# Side-chain recognition between a minibinder and an OsmC family protein

The target was an OsmC family protein from Actinomycetes.

Target sequence: MTGSAPQTLSTDQPHDEKPDVHRFDVTHTDHDVYTVDIRGHRLQVDQPTEAGGTDTAPTPTELFAASLATCVAFYAGRYLHRHGLPRTGLGVRTEFTMATERPARVASVHVVVVPPPGLSEQRRAALLAVASHCTVHNTLHQPPEIDIELEP

Starting minibinder sequence: SEAEELFKELDEEAVDIIAEIMMANPGKSVNNLSRRDRELINTLLDLLDEMEENLDDGDYDDFDEAAERLIRVMRRYRSQ

Co-folded model of the target and the binder:
């Protein structure tokens, strides 16, 4: 984005910050398995055998719920760390449901933060609010524009 | 540094306000609070995030601007 020319002071952008574009690829591997490569980190998706897959990896829908759950955990952990508290014992449990009416979609996600032991009521209350203000949660409440195209 | 100390002080005060609101609404998630309470909590957290980012980047003028906004928001809450 900024590799072609200096991008200083020619814009009225606050704080000299510029939007970055994040890119990654998904490629077919075998059967219903697809491989995702993000900054050199590889993960796969699949389907359970009852859906015709080989059950070697989570489904795309499961990863959707997991992205929210891990984002909640990250923000909770950052709150604890910032306040000098240990993160040992911090966890997140998640349940999700599929809609029974069309279109096919995730209908609900229920995330439970498991705090480390010994937090005061005040810190538990703050922890919940901070964890609820995570990037993925915010994204779901102000969903991005989505544009899907076919390469010529 | 002075900016790091100010951030810690304002963070503690903002988190105290958030905790007060959450404890006054037992059993509710942030999403189920009144619009006023949700907007206040989100504003406090956004300003803390902005301060932290500017602190990490060494953008102290922008850090000070965010801190002043945070102080005004908290003062308004504490006054009524």
């Amino acid at each position: 984005m900024t590799g072609s020319a200096p991008q200083t002071l020619s814009t009225d952008q606050p704080h000299d910050e510029k939007p970055d574009v994040h890119r990654f690829d998904v490629t077919h591997t075998d059967h219903d398995v697809y491989t995702v490569d993000i900054r050199g980190h590889r993960l796969q998706v699949d389907q359970p055998t009852e859906a015709g897959g080989t059950d070697t990896a989570p489904t795309p829908t499961e990863l959707f719920a997991a992205s929210l759950a891990t984002c909640v955990a990250f923000y909770a952990g950052r709150y604890l760390h910032r306040h000098g508290l240990p993160r040992t014992g911090l966890g997140v449990r998640t349940e999700f449901t599929m809609a029974t009416e069309r279109p096919a979609r995730v209908a609900s996600v229920h995330v439970v933060v498991v705090p480390p032991p010994g937090l005061s009521e005040q810190r538990r209350a703050a922890l919940l609010a901070v964890a609820s203000h995570c990037t993925v949660h915010n994204t779901l409440h102000q969903p991005p524009e989505i544009d899907i195209e076919l390469e010529p | 540094s002075e900016a790091e100390e100010l951030f810690k002080e304002l963070d503690e005060e903002a988190v105290d306000i958030i905790a007060e609101i959450m404890m006054a609404n037992p059993g509710k998630s942030v999403n189920n609070l009144s619009r006023r309470d949700r907007e206040l909590i989100n504003t406090l957290l956004d300003l803390l995030d902005e301060m932290e980012e500017n602190l990490d980047d060494g953008d102290y003028d922008d850090f000070d601007e965010a801190a002043e906004r945070l102080i005004r928001v908290m003062r308004r809450y504490r006054s009524q």

Every structure and outcome described here was predicted by computation, and none was measured.

## 1. Position 57

Mutating the starting binder from D to E at position 57 left predicted affinity essentially unchanged. Neither acid made lasting contact with the target from this site on helix 2, so the extra methylene group apparently had nothing to engage. The starting design remained the current lead.

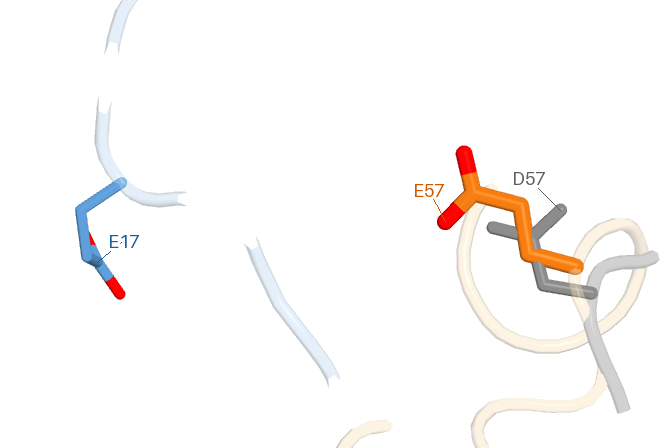
D to E at position 57 is shown with target E17, with the old side chain gray, the new one orange and the target blue. These views use one predicted model apiece and draw its polar contacts as dashes; the text follows the consensus of the predictions, so the two can differ.

## 2. Position 53

With E to D at position 53, the binder was predicted to bind about as tightly as before. The mutation shortened a helix 2 side chain while preserving its charge, and neither form had a consistent partner on the target. It was not kept.

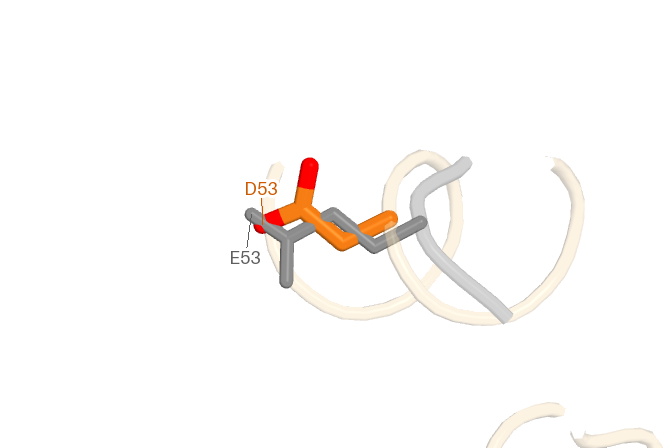
E to D at position 53 is shown, with no target residue near enough to draw.

## 3. Positions 16, 23 and 30

Combining D to T at position 16, M to H at position 23 and V to N at position 30 gave a much poorer predicted binder, which was discarded. In the current lead, helix 1 residue D16 hydrogen-bonded to target Q122, M23 lay against target E121 and Q122, and loop residue V30 covered target A129 and S132. The variant could not be placed reliably on the target, so its contacts were unknown. Replacing nonpolar packing groups with polar ones was a plausible cost, but no single mutation could be blamed.

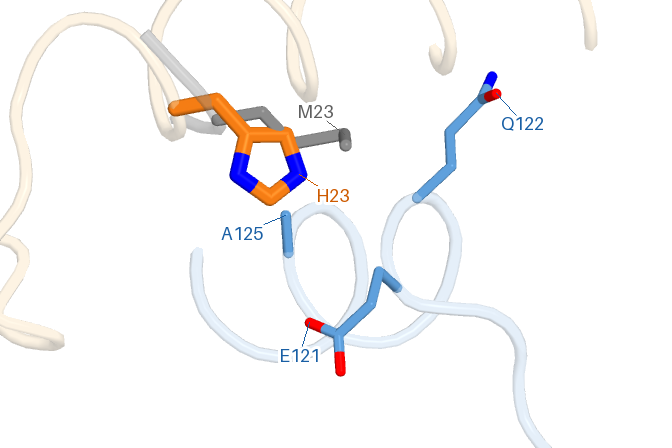
M to H at position 23 is shown with target E121, Q122 and A125.

## 4. Position 15

The mutation V to M at position 15 was expected to enhance affinity. From helix 1, the short, branched valine had rested only against target Y79. Methionine kept that contact and also reached target A126 and V130. Its longer, flexible chain probably filled the space between these helical parts of the target, burying more nonpolar surface. This design became the current lead.

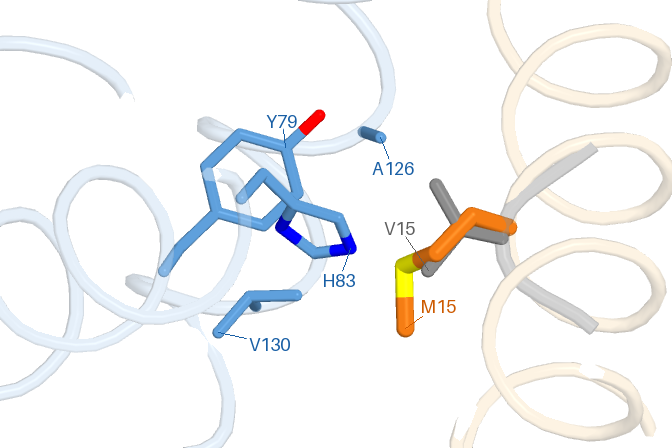
V to M at position 15 is shown with target Y79, H83, A126 and V130.

## 5. Positions 18, 41 and 49

Together, I to S at position 18, I to F at position 41 and D to E at position 49 were predicted to destabilize the complex greatly. Binder D49 had formed a salt bridge with target R78, whereas E49, despite its equal charge, merely brushed target Y75 and H133. Binder S18 lost isoleucine's slight contact with target A126, while F41 sat more closely against target A129.

Nearby packing also changed. Binder M15, M22 and V30 lost target A126, A125 and A129, respectively, although binder D11, A19 and M23 gained contacts. The missing ion pair and the rearranged packing may both have contributed, and the current lead stood.

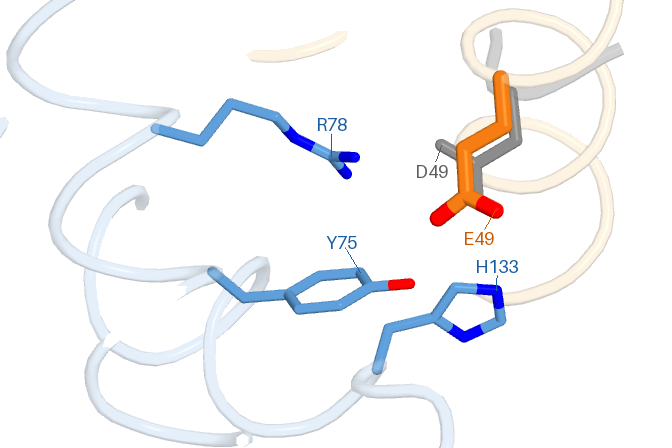
D to E at position 49 is shown with target Y75, R78 and H133.

## 6. Position 11

The binder carrying D to N at position 11 was predicted to bind more weakly. On helix 1, D11 had made a salt bridge with target R82 and a hydrogen bond to target H83. Asparagine, similar in size but neutral, preserved only the hydrogen bond. The comparison suggested that the charge itself was useful in this design, and D11 was retained.

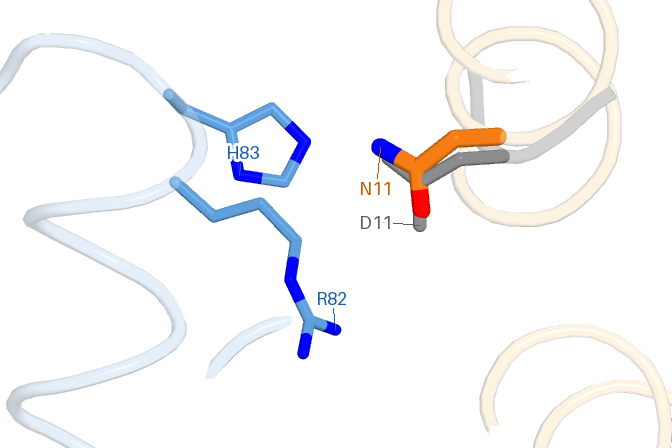
D to N at position 11 is shown with target R82 and H83.

## 7. Positions 19, 45 and 46

This step joined A to L at position 19, L to V at position 45 and D to G at position 46, and was expected to reduce affinity sharply. Binder A19 had fitted against target Q122. On helix 2, L45 had covered target V130 and H133, and D46 had hydrogen-bonded to the same histidine. No dependable model of the new complex emerged. Crowding by leucine, the shorter reach of valine and loosening of the helix by glycine were all possible causes. None of the mutations was kept.

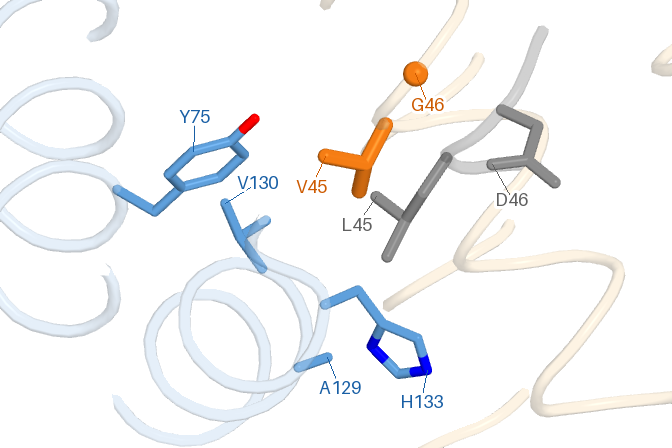
L to V at position 45 and D to G at position 46 are shown with target Y75, A129, V130 and H133.

## 8. Position 53

The mutation E to D at position 53 recurred, now in the binder containing M15, and again made no appreciable difference to predicted affinity. As before, neither acid engaged the target persistently, which probably explained why its length mattered so little. The current lead kept E53.

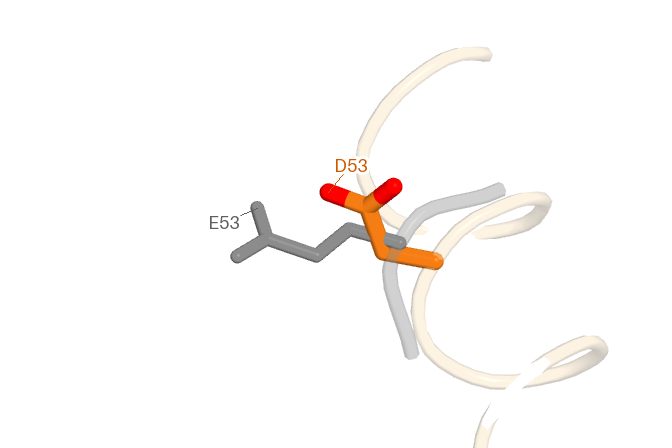
E to D at position 53 is shown, with no target residue within drawing range.

## 9. Positions 7, 18 and 22

A far poorer predicted binder resulted from F to V at position 7, I to V at position 18 and M to F at position 22. All lay on helix 1. The F7 ring had rested against target R82, a contact that valine did not maintain, and V18 only skimmed the target. Binder M22 had spread across target A125, L128 and A129, but phenylalanine held only A125, and binder V30 lost target A129 as well. A rigid ring may have followed this surface less well than methionine, although its effect was not isolated. The current lead was unchanged.

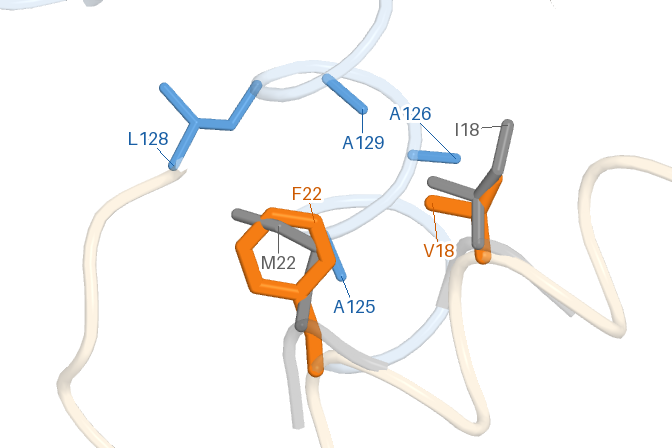
M to F at position 22 and I to V at position 18 are shown with target A125, A126, L128 and A129.

## 10. Positions 29, 31 and 49

Together, S to G at position 29, N to D at position 31 and D to F at position 49 were predicted to stabilize the complex. In the current lead's loop, N31 had made only glancing contact with target H137 and H141. D31 hydrogen-bonded to both and lay against H137, consistent with a carboxylate being a strong acceptor for histidine NH groups. Binder G29 grazed target L128, where serine had made no lasting contact.

On helix 2, position 49 gave up its salt bridge with target R78 and instead set a phenyl ring against target Y75 and H133. Aromatic packing, firmer anchoring of the loop or both could have accounted for the gain. All three mutations were carried forward in the new current lead.

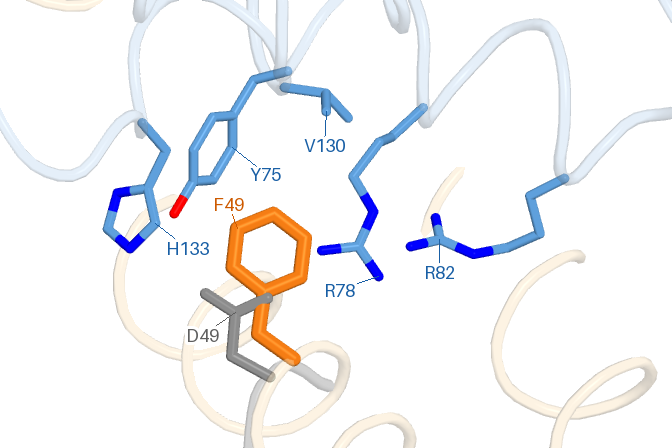
D to F at position 49 is shown with target Y75, R78, R82, V130 and H133.

## 11. Position 59

A charge reversal, D to R at position 59, was expected neither to enhance nor to reduce affinity. This binder loop position formed no persistent target contact with either side chain, so even a large chemical change appeared to be tolerated. The current lead kept D59.

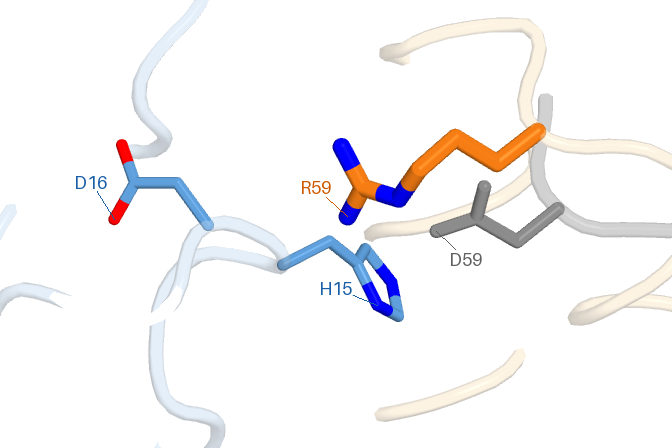
D to R at position 59 is shown with target H15 and D16.

## 12. Positions 19, 30 and 45

With A to Q at position 19, V to M at position 30 and L to N at position 45, the design was predicted to bind much more weakly. Binder Q19 added contact with target A126, and N45 hydrogen-bonded to the backbone of target A129 while staying against V130 and H133. However, binder M30 lacked valine's contact with target S132, D31 let go of target H137, and M15 lost target A126. The new hydrogen bond may not have repaid these losses or the cost of stripping water from an amide. The variant was set aside.

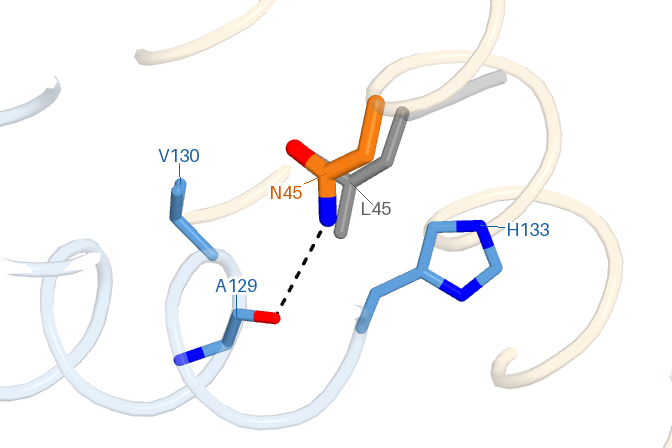
L to N at position 45 is shown with target A129, V130 and H133.

## 13. Positions 23, 30 and 45

The mutations M to L at position 23, V to Y at position 30 and L to M at position 45 were jointly expected to reduce affinity. Binder L23 and M45 preserved the earlier contacts and added target A125 and A129, respectively. The bulkier Y30 kept target S132 but exchanged A129 for H137, and binder F49 no longer lay against target H133. The added packing seemed to come at the expense of the existing fit, and the current lead was retained.

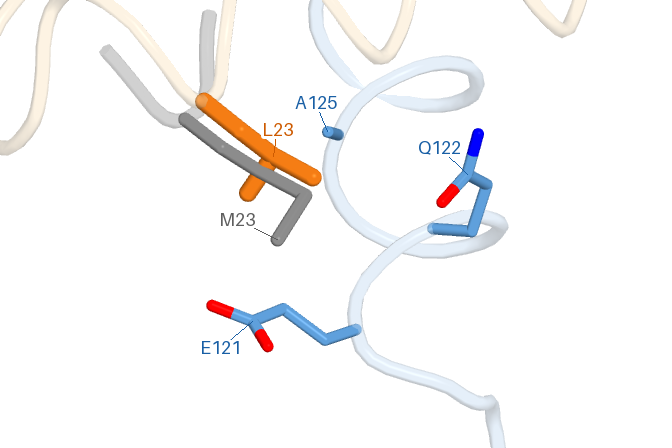
M to L at position 23 is shown with target E121, Q122 and A125.

## 14. Positions 7, 18 and 46

Introducing F to D at position 7, I to L at position 18 and D to A at position 46 produced a poorer predicted binder. L18 settled more closely onto target A129. Binder D7, though opposite in charge to target R82, made only marginal contact where the phenyl ring had packed, and A46 could not supply aspartate's hydrogen bond to target H133. These losses probably outweighed any benefit from leucine, and the mutations were dropped.

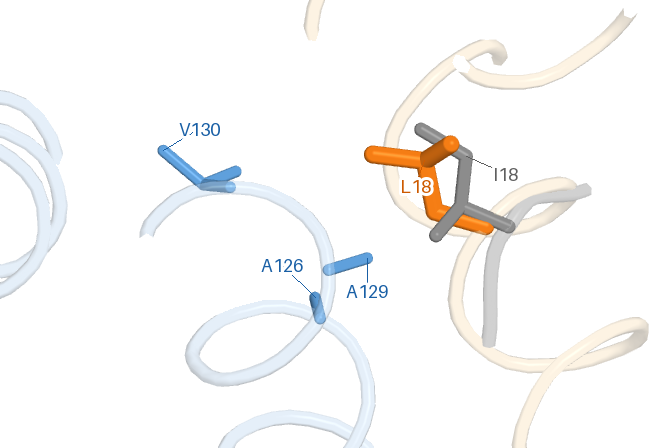
I to L at position 18 is shown with target A126, A129 and V130.

## 15. Positions 11, 45 and 52

The combination of D to N at position 11, L to I at position 45 and E to P at position 52 was predicted to destabilize the complex severely. In the current lead, E52 formed salt bridges with target R78 and R82, while D11 had only its hydrogen bond to target H83. N11 and I45 preserved their predecessors' contacts, but P52 lost the salt bridges. Elsewhere, binder M15 lost target A126 and D16 gained a hydrogen bond to target Q122. Proline, which also lacks the backbone NH that a helix uses, was the likeliest cause, though it was not tested alone. The current lead stood.

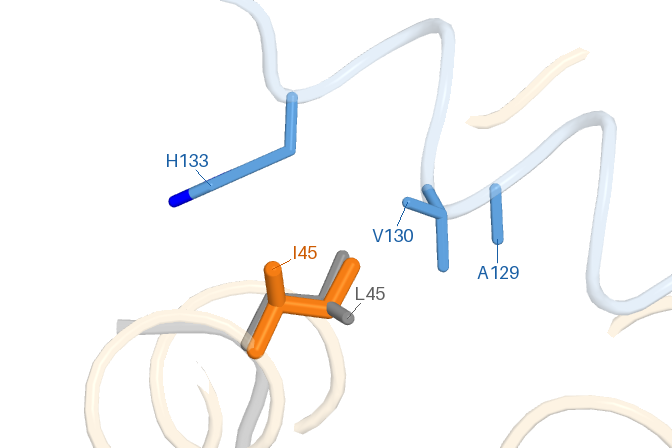
L to I at position 45 is shown with target A129, V130 and H133.

## 16. Positions 22, 46 and 52

This step made M to E at position 22, D to N at position 46 and E to Q at position 52, and gave a much poorer predicted binder. Its placement on the target was too uncertain for contacts to be read. Judging from the current lead, glutamate would have brought a charge against the nonpolar target residues A125, L128 and A129. The amides would have neutralized the binder's partners for target H133, R78 and R82. The variant was not carried forward.

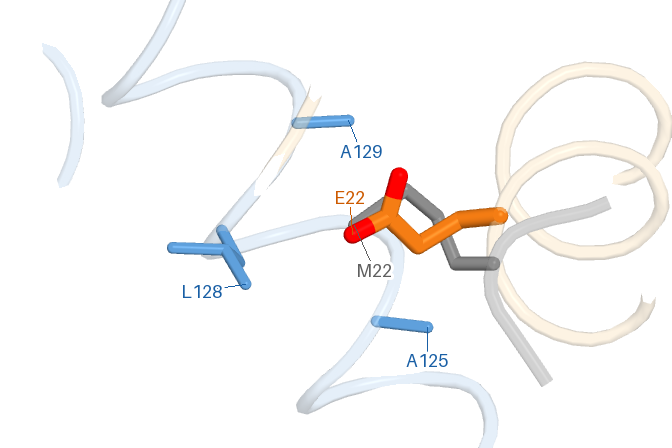
M to E at position 22 is shown with target A125, L128 and A129.

## 17. Positions 41, 46 and 49

After I to M at position 41, D to S at position 46 and F to I at position 49, the design was predicted to bind more weakly. Along helix 2, M41 made closer contact with target A129, and S46 still hydrogen-bonded to target H133. Binder I49, however, only brushed target Y75 and H133, and M15 lost target A126. The contacts suggested that a branched aliphatic group could not cover this site as a flat ring did. The current lead was kept.

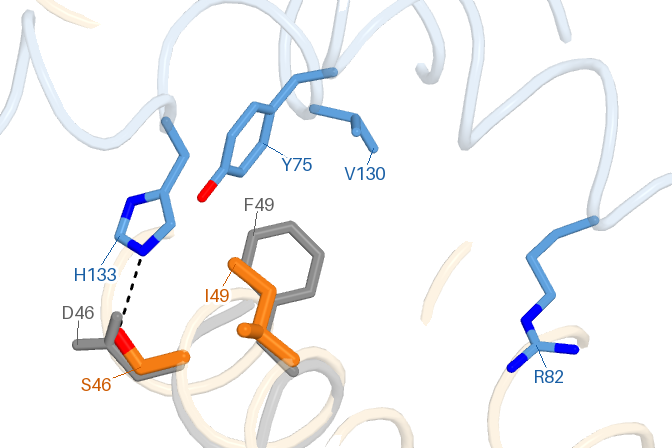
F to I at position 49 and D to S at position 46 are shown with target Y75, R82, V130 and H133.

## 18. Positions 11, 19 and 52

Taken together, D to P at position 11, A to E at position 19 and E to N at position 52 were expected to reduce affinity greatly. Binder P11 lost the hydrogen bond to target H83, and N52 touched target R82 without glutamate's salt bridges. E19 lay against target Q122 and A126. The whole binder also shifted, with F7 leaving target R82 and M15 leaving target V130, while L45 gained target A129. Proline in helix 1 and the loss of charge pairing may have unseated it. The current lead did not change.

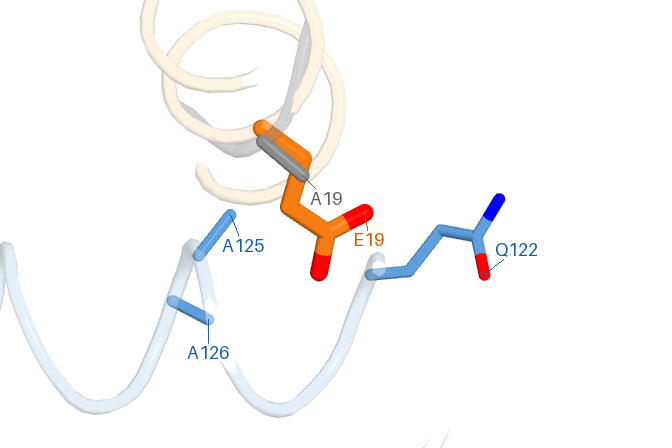
A to E at position 19 is shown with target Q122, A125 and A126.

## 19. Positions 18, 30 and 49

The binder with I to W at position 18, V to I at position 30 and F to H at position 49 was predicted to bind far more weakly. I30 kept valine's contacts, but the more polar H49 found no steady partner. W18 spread over target A126, A129 and V130, while binder M15 lost target V130 and met R123 instead, and binder D16 gained a hydrogen bond to target Q122. Tryptophan may have displaced methionine, compounding the loss of the phenyl ring's packing. These mutations were not kept.

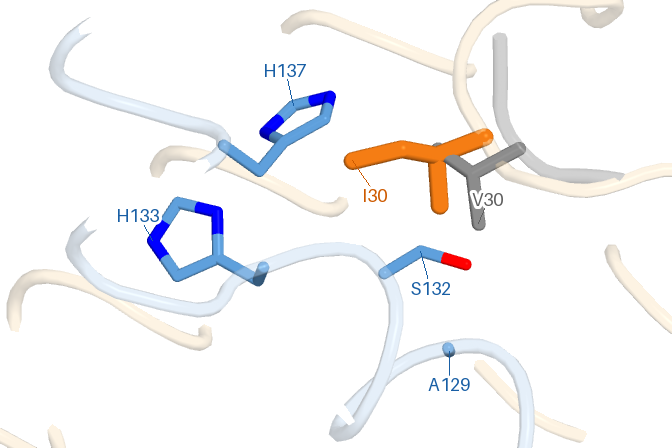
V to I at position 30 is shown with target A129, S132, H133 and H137.

## The final design and what the target favors

The best design came from step 10 and was a far better predicted binder than the start, with a confidently modelled interface. It carried V to M at position 15, S to G at position 29, N to D at position 31 and D to F at position 49.

Final sequence: SEAEELFKELDEEAMDIIAEIMMANPGKGVDNLSRRDRELINTLLDLLFEMEENLDDGDYDDFDEAAERLIRVMRRYRSQ

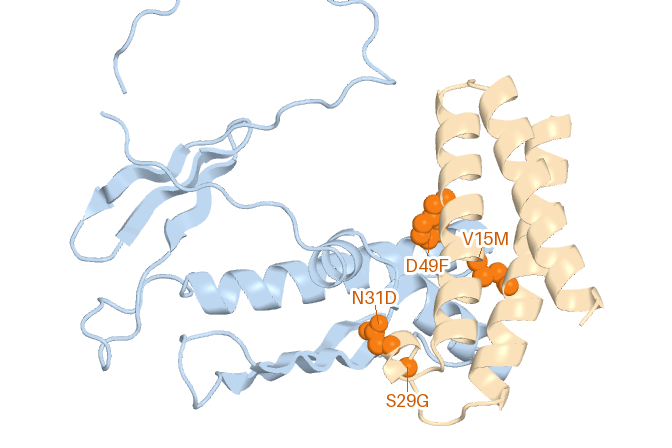
The final complex is shown with the target pale blue, the binder pale orange and the side chains that differ from the start as orange spheres.

The predictions favored a nonpolar center fitted along the target helix from E121 to V130. Binder M15, the only gain traced to a single mutation, linked that helix to target Y79. It was accompanied by a small A19, flexible M22 and M23, a compact V30 and an aliphatic L45. Phenyl rings suited binder position 49, against target Y75 and H133, and position 7, against target R82.

Around this center, the predictions favored polar partners for the target's histidines and arginines. Binder D11 paired with target H83, D31 with target H137 and H141, N42 and D46 with target H133, and E52 with target R78 and R82. Most of these preferences were inferred from contacts and grouped mutations, and N42 was never varied.

Predicted binding suffered in variants that put polar or charged groups at the binder's nonpolar packing positions, added bulk at positions 18, 19 or 30, neutralized D11 or E52, or placed proline in a helix. New contacts did not help when established packing was lost alongside them, and the mutations at binder positions 53, 57 and 59, which had no lasting contact with the target, made little predicted difference.